Researcher: The target is bacterial uridine kinase, with this sequence: MDIDSKTIVLVEGMLLFKNELNQYFDYKVFLDVSGTEILKRGKQRDVPKFGLGILQKYRERYIPVYHRYLEIDKPITSAHMVIDNNNIEDPIILKK

The starting minibinder is: RLERLRRLARELADALRREGRAGVFSVDAADSPKRVEKLLRALRRELGRPLVTFRQDPPSPEELRRRLEEAYRRRGRRVPPGRVR

The two are predicted to dock like this:
């Protein structure tokens, strides 16, 4: 699909609001979630694909990296909209 | 469930309209690819404008930056200057 002056570009991912990329986002949305919920969802999604060993990576790498991201880069402060995504069936806007 | 997601998409669409020239936006989500996909579908419906999605999987920050700079150029907008640390 071609991009022109009327096209909206969306970037989706994680750890996006670091200094390297922040300047490129005109509007930022952060889906806030606890480390406990990340582990729970990761277990349900990834254990069937990669086995139980993936849980060690969540506990020892993915979740600590995420908490460090929250502490250092402060995506909750940086984002224009923050959504509480701890209850996947009922997302709640915390900031707009 | 779907009603609340559509309400969220309307709130996001309204916010983007207020920003006027917002052309590049981001959704940072650690764990909810299906929810993000549904939100983007609802948002696309609410905005009524072409939407191109860049997924970070597995691009490096440098590769994503290059794609964003190209997107700005194609949109006819000046690439934002980098911040000095």

Modeller: Every structure and binding outcome here comes from computation, not from measurement.

Researcher: What happens with binder Asp28 to Leu, Arg55 to His, Gln56 to Ile and Glu69 to Phe?

Modeller: Predicted binding is about unchanged, so the starting design stays. Leu28 gives up the aspartate's hydrogen bonds to target Leu15, Leu16 and Tyr69, and Phe69 loses target Tyr24. His55 trades a salt bridge with target Glu12 for hydrogen bonds, while Ile56 adds contact with target Val11. The binder also shifts its pose, and new hydrophobic contacts may offset the losses.

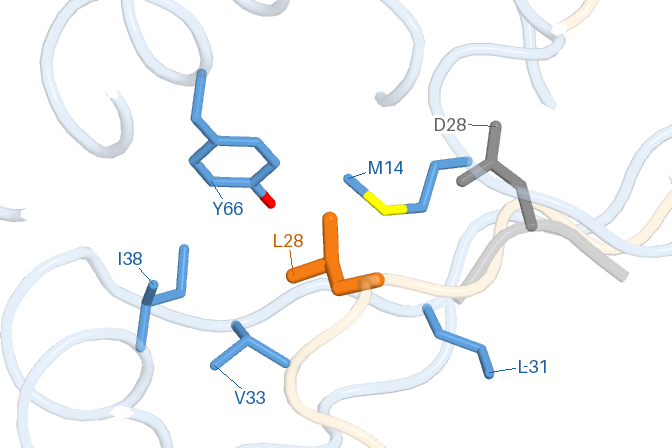
Binder Asp28 to Leu near target Met14, Leu31 and Tyr66, with the old binder overlaid on the new pose: old side chain gray, new orange, target residues blue. Each close-up shows one of several predicted models, with close polar atoms joined by dashes; the text follows the consensus of the predictions, so the two can differ.

Researcher: And Arg35 to Gln with Arg65 to Gln, in the binder's second and third helices?

Modeller: The pair is predicted to be harmless, but is not kept. Gln35 stays against target Ile88 and Gln65 against target Tyr24, and they add hydrogen bonds to target Asn85 and Tyr24, respectively. A lost salt bridge between binder Asp31 and target Arg41 may cancel any benefit.

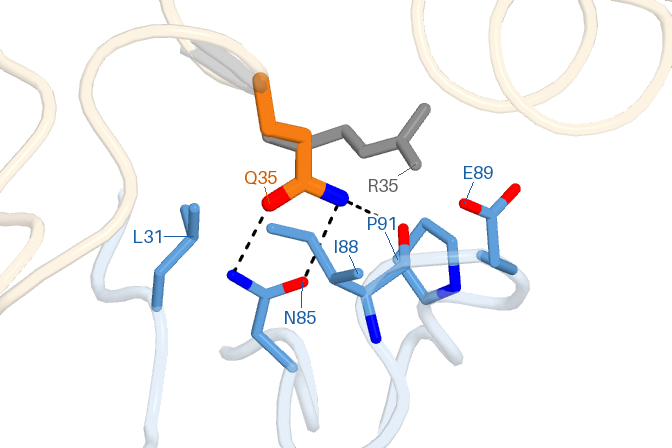
Binder Arg35 to Gln beside target Asn85 and Ile88.

Researcher: What about Leu12 to Ile, Leu16 to Val, Gly23 to Lys and Ser26 to Ala?

Modeller: This variant outperforms the start in silico and becomes the best design so far. The substituted residues keep their contacts, except that Ile12 leaves target Tyr27. Ala26, in the first strand, sits against target Phe17 and Phe25, where shedding a hydroxyl plausibly suits the nonpolar surroundings, though no single substitution can be credited.

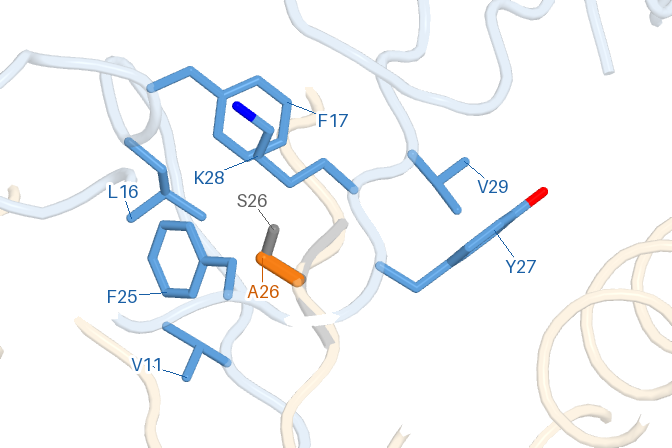
Binder Ser26 to Ala among target Phe17, Phe25 and Val29.

Researcher: How do Leu8 to His and Ala30 to Ile fare?

Modeller: They score below the best design so far. In the first helix, His8 still meets target Pro91 and Ile93 but loses Ile83. Binder Ile30, in a loop, adds target Tyr66 to its contacts. A polar ring on a hydrophobic patch may cost more than that gains.

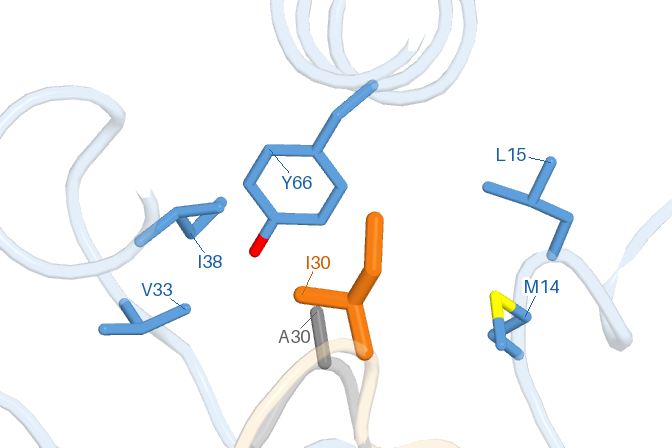
Binder Ala30 to Ile near target Met14, Ile38 and Tyr66.

Researcher: What do Arg49 to Gln and Arg75 to Gln do?

Modeller: Predicted binding is improved, and both carry forward. Gln49 rests on target Ile8 as the arginine does. Gln75, in the third helix, exchanges contact with target Ile3 for a hydrogen bond to the backbone of target Thr7, and binder Arg77 gains a salt bridge to target Asp26. Either polar link could contribute.

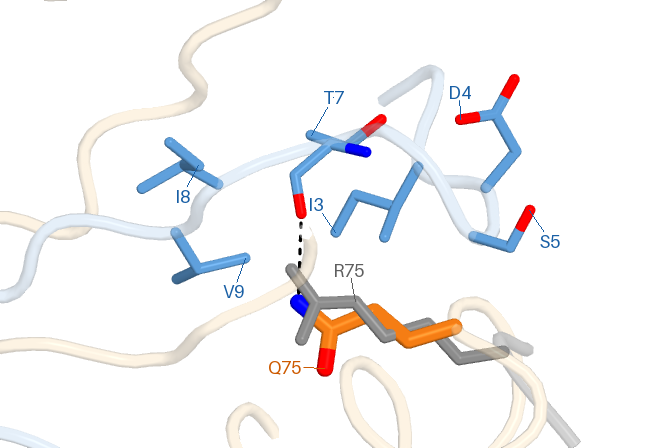
Binder Arg75 to Gln alongside target Ile3 and Thr7.

Researcher: And Asp28 to Asn with Arg65 to Gln?

Modeller: That variant scores far below the best design so far. Asn28 keeps the hydrogen bonds but loses packing against target Met14 and Leu16, and Gln65 only grazes target Tyr24. Backbone amide groups often favor a charged carboxylate, so the target loop at Leu15 and Leu16 may prefer aspartate in this pose. Gln65 is tolerated in the earlier pair, which points toward Asn28 without proving it responsible.

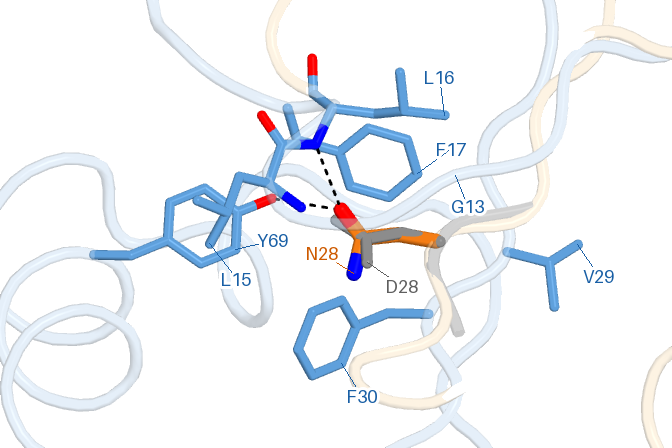
Binder Asp28 to Asn among target Leu15, Leu16 and Tyr69.

Researcher: What comes of Phe25 to Leu with Arg35 to Gln?

Modeller: Together they are predicted to be helpful, and both join the best design so far. Binder Leu25 loses target Ile8 but retains contact with target Leu10 and Tyr27, along with its strand pairing. Gln35 again adds a hydrogen bond to target Asn85. Since that bond also appears in a variant with no gain, the contacts do not settle the cause.

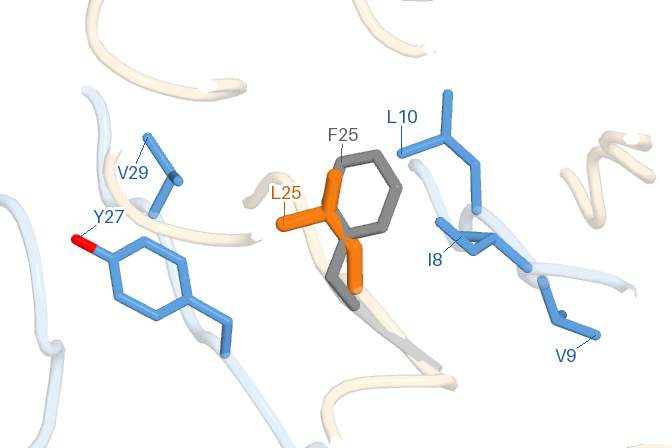
Binder Phe25 to Leu near target Ile8, Leu10 and Tyr27.

Researcher: How about Val16 to Phe and Glu69 to Asp?

Modeller: Predicted binding stays level, and neither is adopted. The larger Phe16 reaches target Ile8 as well as Tyr27, with no evident benefit. The shorter Asp69 preserves the hydrogen bond to target Tyr24.

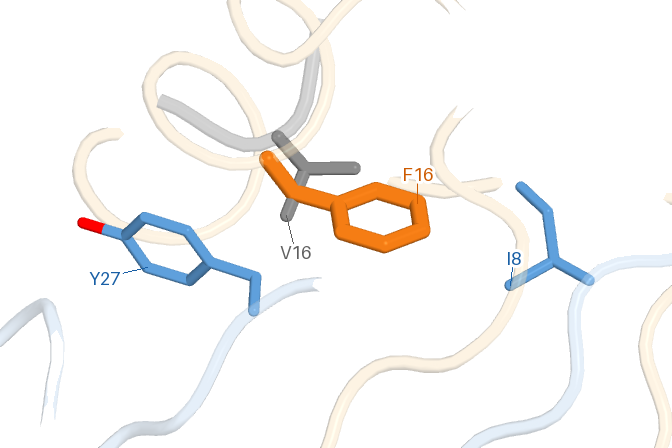
Binder Val16 to Phe beside target Ile8 and Tyr27.

Researcher: And Leu5 to Ile with Val27 to Ile?

Modeller: They score about the same as the best design so far, which stays. Binder position 5 loses only a marginal contact with target Pro91. Ile27 adds contact with target Leu10 and keeps the backbone hydrogen bonds to target Val11 and Gly13, which may matter more than the extra carbon.

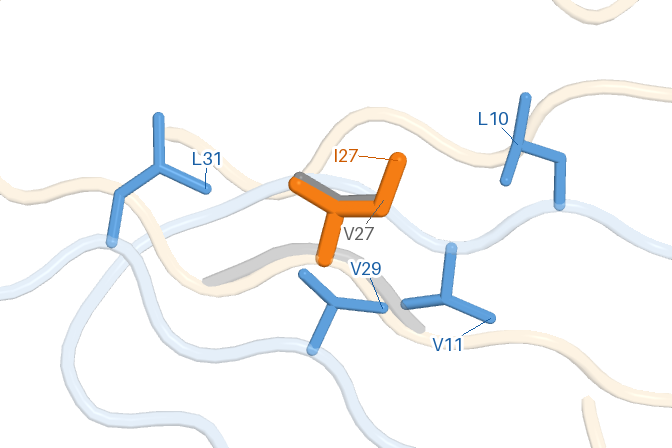
Binder Val27 to Ile near target Leu10 and Val11.

Researcher: What is the effect of Leu25 to Tyr and Leu64 to Arg?

Modeller: Predicted binding is sharply reduced. Tyr25 trades target Leu10 for Ile8, and Arg64, in the third helix, loses target Val11 while staying beside Leu21. Both put polar groups against hydrophobic surface, a likely cost. Ring size alone seems a weaker explanation, since phenylalanine fits binder position 25 in the starting design.

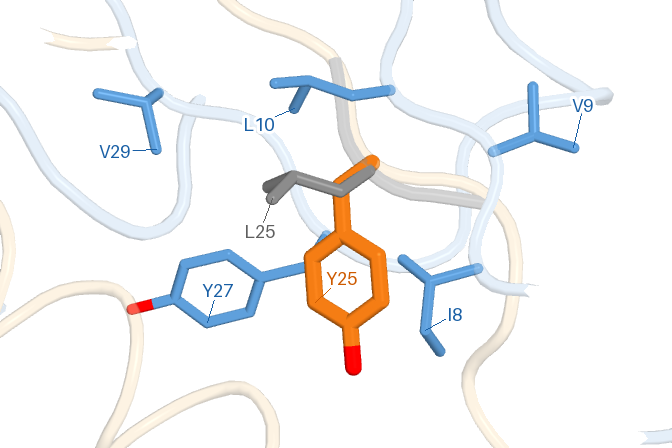
Binder Leu25 to Tyr among target Ile8, Leu10 and Tyr27.

Researcher: What about Asp28 to Glu, Ala29 to Leu, Pro50 to Arg and Arg65 to Asn?

Modeller: This set underperforms in silico. Glu28 and Leu29 retain the old contacts, and Asn65 adds hydrogen bonds to target Glu20 and Tyr24. However, Arg50 brings a positive charge close to target Lys6. Repulsion there, or crowding from the longer strand side chains, could explain the decline.

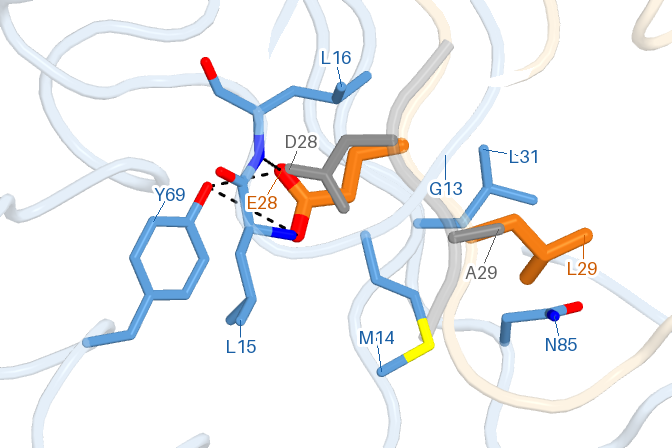
Binder Asp28 to Glu and Ala29 to Leu near target Leu15, Leu31 and Tyr69.

Researcher: And Asp28 to Trp with Leu43 to Val?

Modeller: The pair is predicted to be very harmful. Trp28 touches the aspartate's neighbors but loses the hydrogen bonds to target Tyr69 and the backbone of target Leu15 and Leu16. In the second helix, Val43 falls short of target Leu10. Covering polar groups without bonding to them may add to that loss of packing.

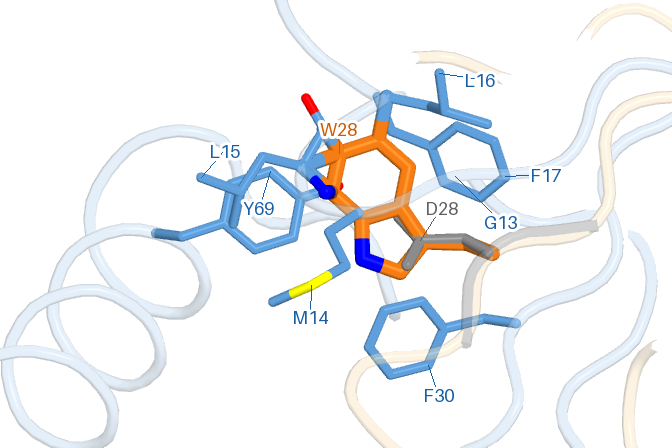
Binder Asp28 to Trp among target Leu15, Leu16, Phe17 and Tyr69.

Researcher: How do Leu25 to Val, Val27 to Leu, Ser32 to Leu and Glu62 to His compare?

Modeller: Predicted binding is essentially unchanged, so none carries forward. Val25 loses target Tyr27 while binder Leu27 gains target Val29 and Leu31, possibly an even trade, and the strand pairing holds. Leu32 drops a hydrogen bond to target Arg41. Binder position 62 makes no lasting contact either way.

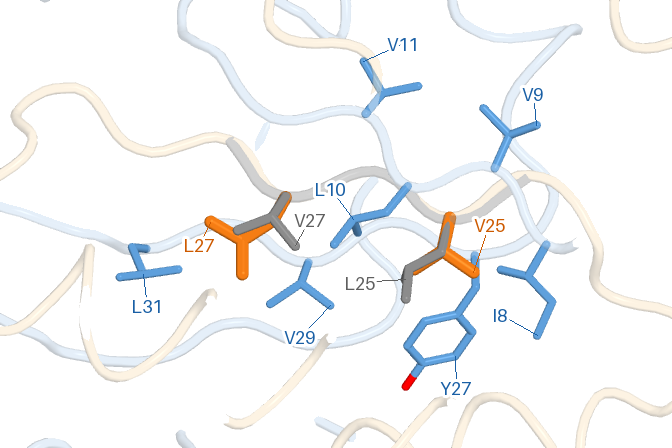
Binder Val27 to Leu and Leu25 to Val near target Leu10, Tyr27 and Val29.

Researcher: What happens with Glu19 to Thr and Arg74 to Met?

Modeller: They are predicted to be harmless, and the best design so far stays. Thr19 still lies against target Tyr27, and Met74 against target Ile3, suggesting that neither contact needs a charge.

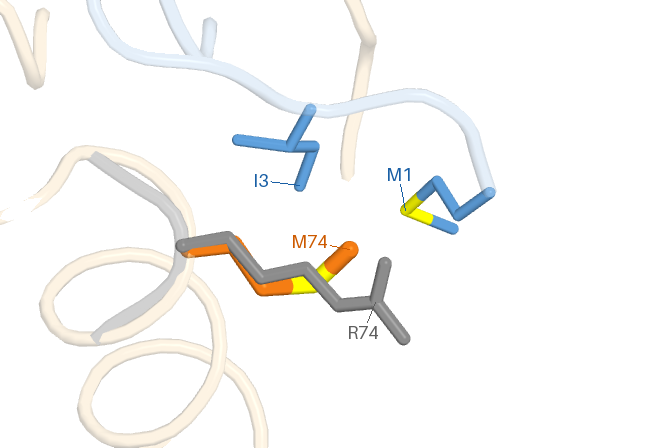
Binder Arg74 to Met beside target Met1 and Ile3.

Researcher: And Val27 to His with Gly82 to Met?

Modeller: Predicted binding is reduced. His27 keeps the backbone bonds and meets target Val29 and Leu31, while binder position 82 remains at the fringe of the interface. Leucine reaches the same two residues in a tolerated variant, so histidine's polarity or shape may be the problem.

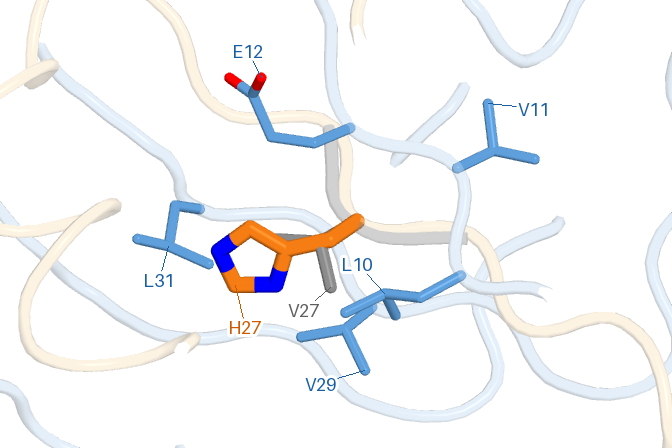
Binder Val27 to His near target Val29 and Leu31.

Researcher: What about Arg4 to Asn, Ala26 to Ile, Val27 to Pro and Leu40 to Asn?

Modeller: The variant underperforms by a wide margin in silico. Proline has no backbone amide hydrogen, and Pro27 loses the pairing with target Val11 and Gly13. Ile26 switches its backbone bonding from target Tyr27 and Val29 to Val11, suggesting a displaced strand. Asn4 also loses the salt bridge to target Asp90, and Asn40 leaves target Leu10, so the damage may be shared.

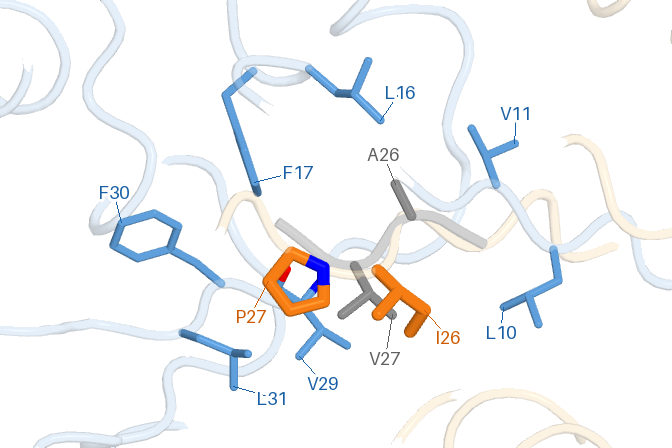
Binder Ala26 to Ile and Val27 to Pro among target Val11, Phe17 and Val29.

Researcher: How do Arg4 to Tyr, Leu5 to Glu, Leu40 to Asn and Leu68 to Tyr fare?

Modeller: They score far below the best design so far. Tyr4 swaps the salt bridge with target Asp90 for contact with target Ile88 and Pro91, and Glu5 has no stable partner. Asn40 puts a polar group beside target Leu10, while Tyr68 leaves target Tyr24 and Phe25 for Val9. Lost charge pairing and poorer hydrophobic fit are both plausible causes.

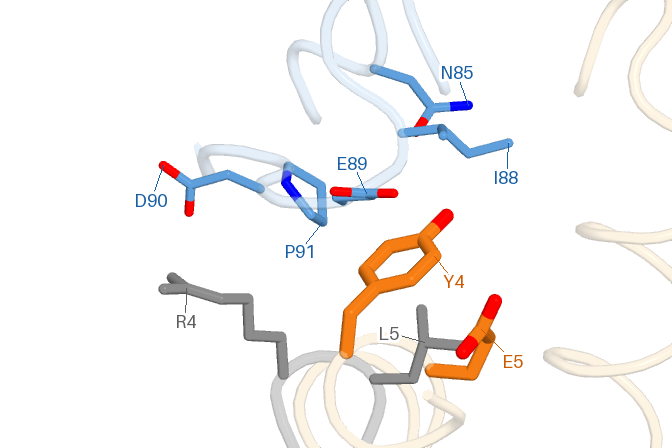
Binder Arg4 to Tyr and Leu5 to Glu near target Ile88, Asp90 and Pro91.

Researcher: And Ala26 to Asn, Val36 to Asn, Leu68 to Trp and Ala71 to Ile?

Modeller: The combination is predicted to be harmful. Asn36 leaves target Glu12 and bonds to Asn85, Trp68 adds target Val11, and Ile71 settles against target Val9. Asn26 gains a hydrogen bond but places an amide among target Leu16, Phe17 and Phe25. Burying that polar group, or general crowding, may outweigh the added contacts.

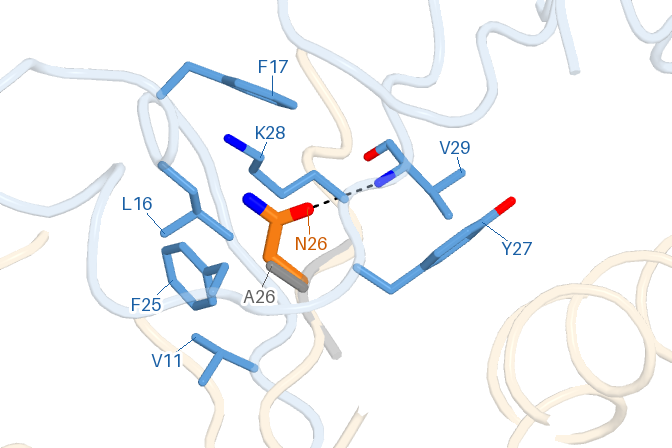
Binder Ala26 to Asn among target Leu16, Phe17 and Phe25.

Researcher: Which design is best overall?

Modeller: It combines Leu12 to Ile, Leu16 to Val, Gly23 to Lys, Phe25 to Leu, Ser26 to Ala, Arg35 to Gln, Arg49 to Gln and Arg75 to Gln. It scores far above the start, and its interface is confidently predicted.

Its sequence is: RLERLRRLAREIADAVRREGRAKVLAVDAADSPKQVEKLLRALRRELGQPLVTFRQDPPSPEELRRRLEEAYRRQGRRVPPGRVR

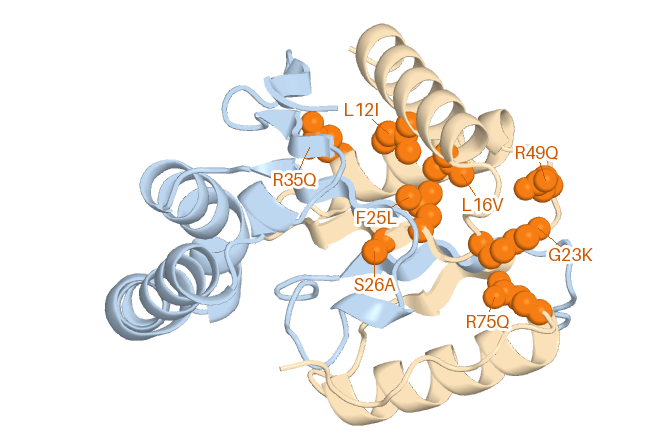
The final complex, with the target pale blue, the binder pale orange and side chains that differ from the start as orange spheres.

Researcher: What does this target want from a binder?

Modeller: The predictions favor backbone pairing by both binder strands, with residues 24 to 29 running between two target strands. On that binder strand they favor aliphatic side chains at 25 and 27, a small alanine at 26, and aspartate at 28 for hydrogen bonds to target Leu15, Leu16 and Tyr69. The only tolerated replacement at 28, leucine, comes with other substitutions and a shifted pose.

Around the strands, the favored design has leucines at binder positions 8, 40, 43, 64 and 68 covering hydrophobic surface. Binder Arg4 pairs with target Asp90, and binder Gln35 and Gln75 supply hydrogen bonds.

The predictions argue against proline in the paired strand, polar side chains on those hydrophobic patches, and positive charge near target Lys6. Because the substitutions come in groups, each of these preferences remains an inference.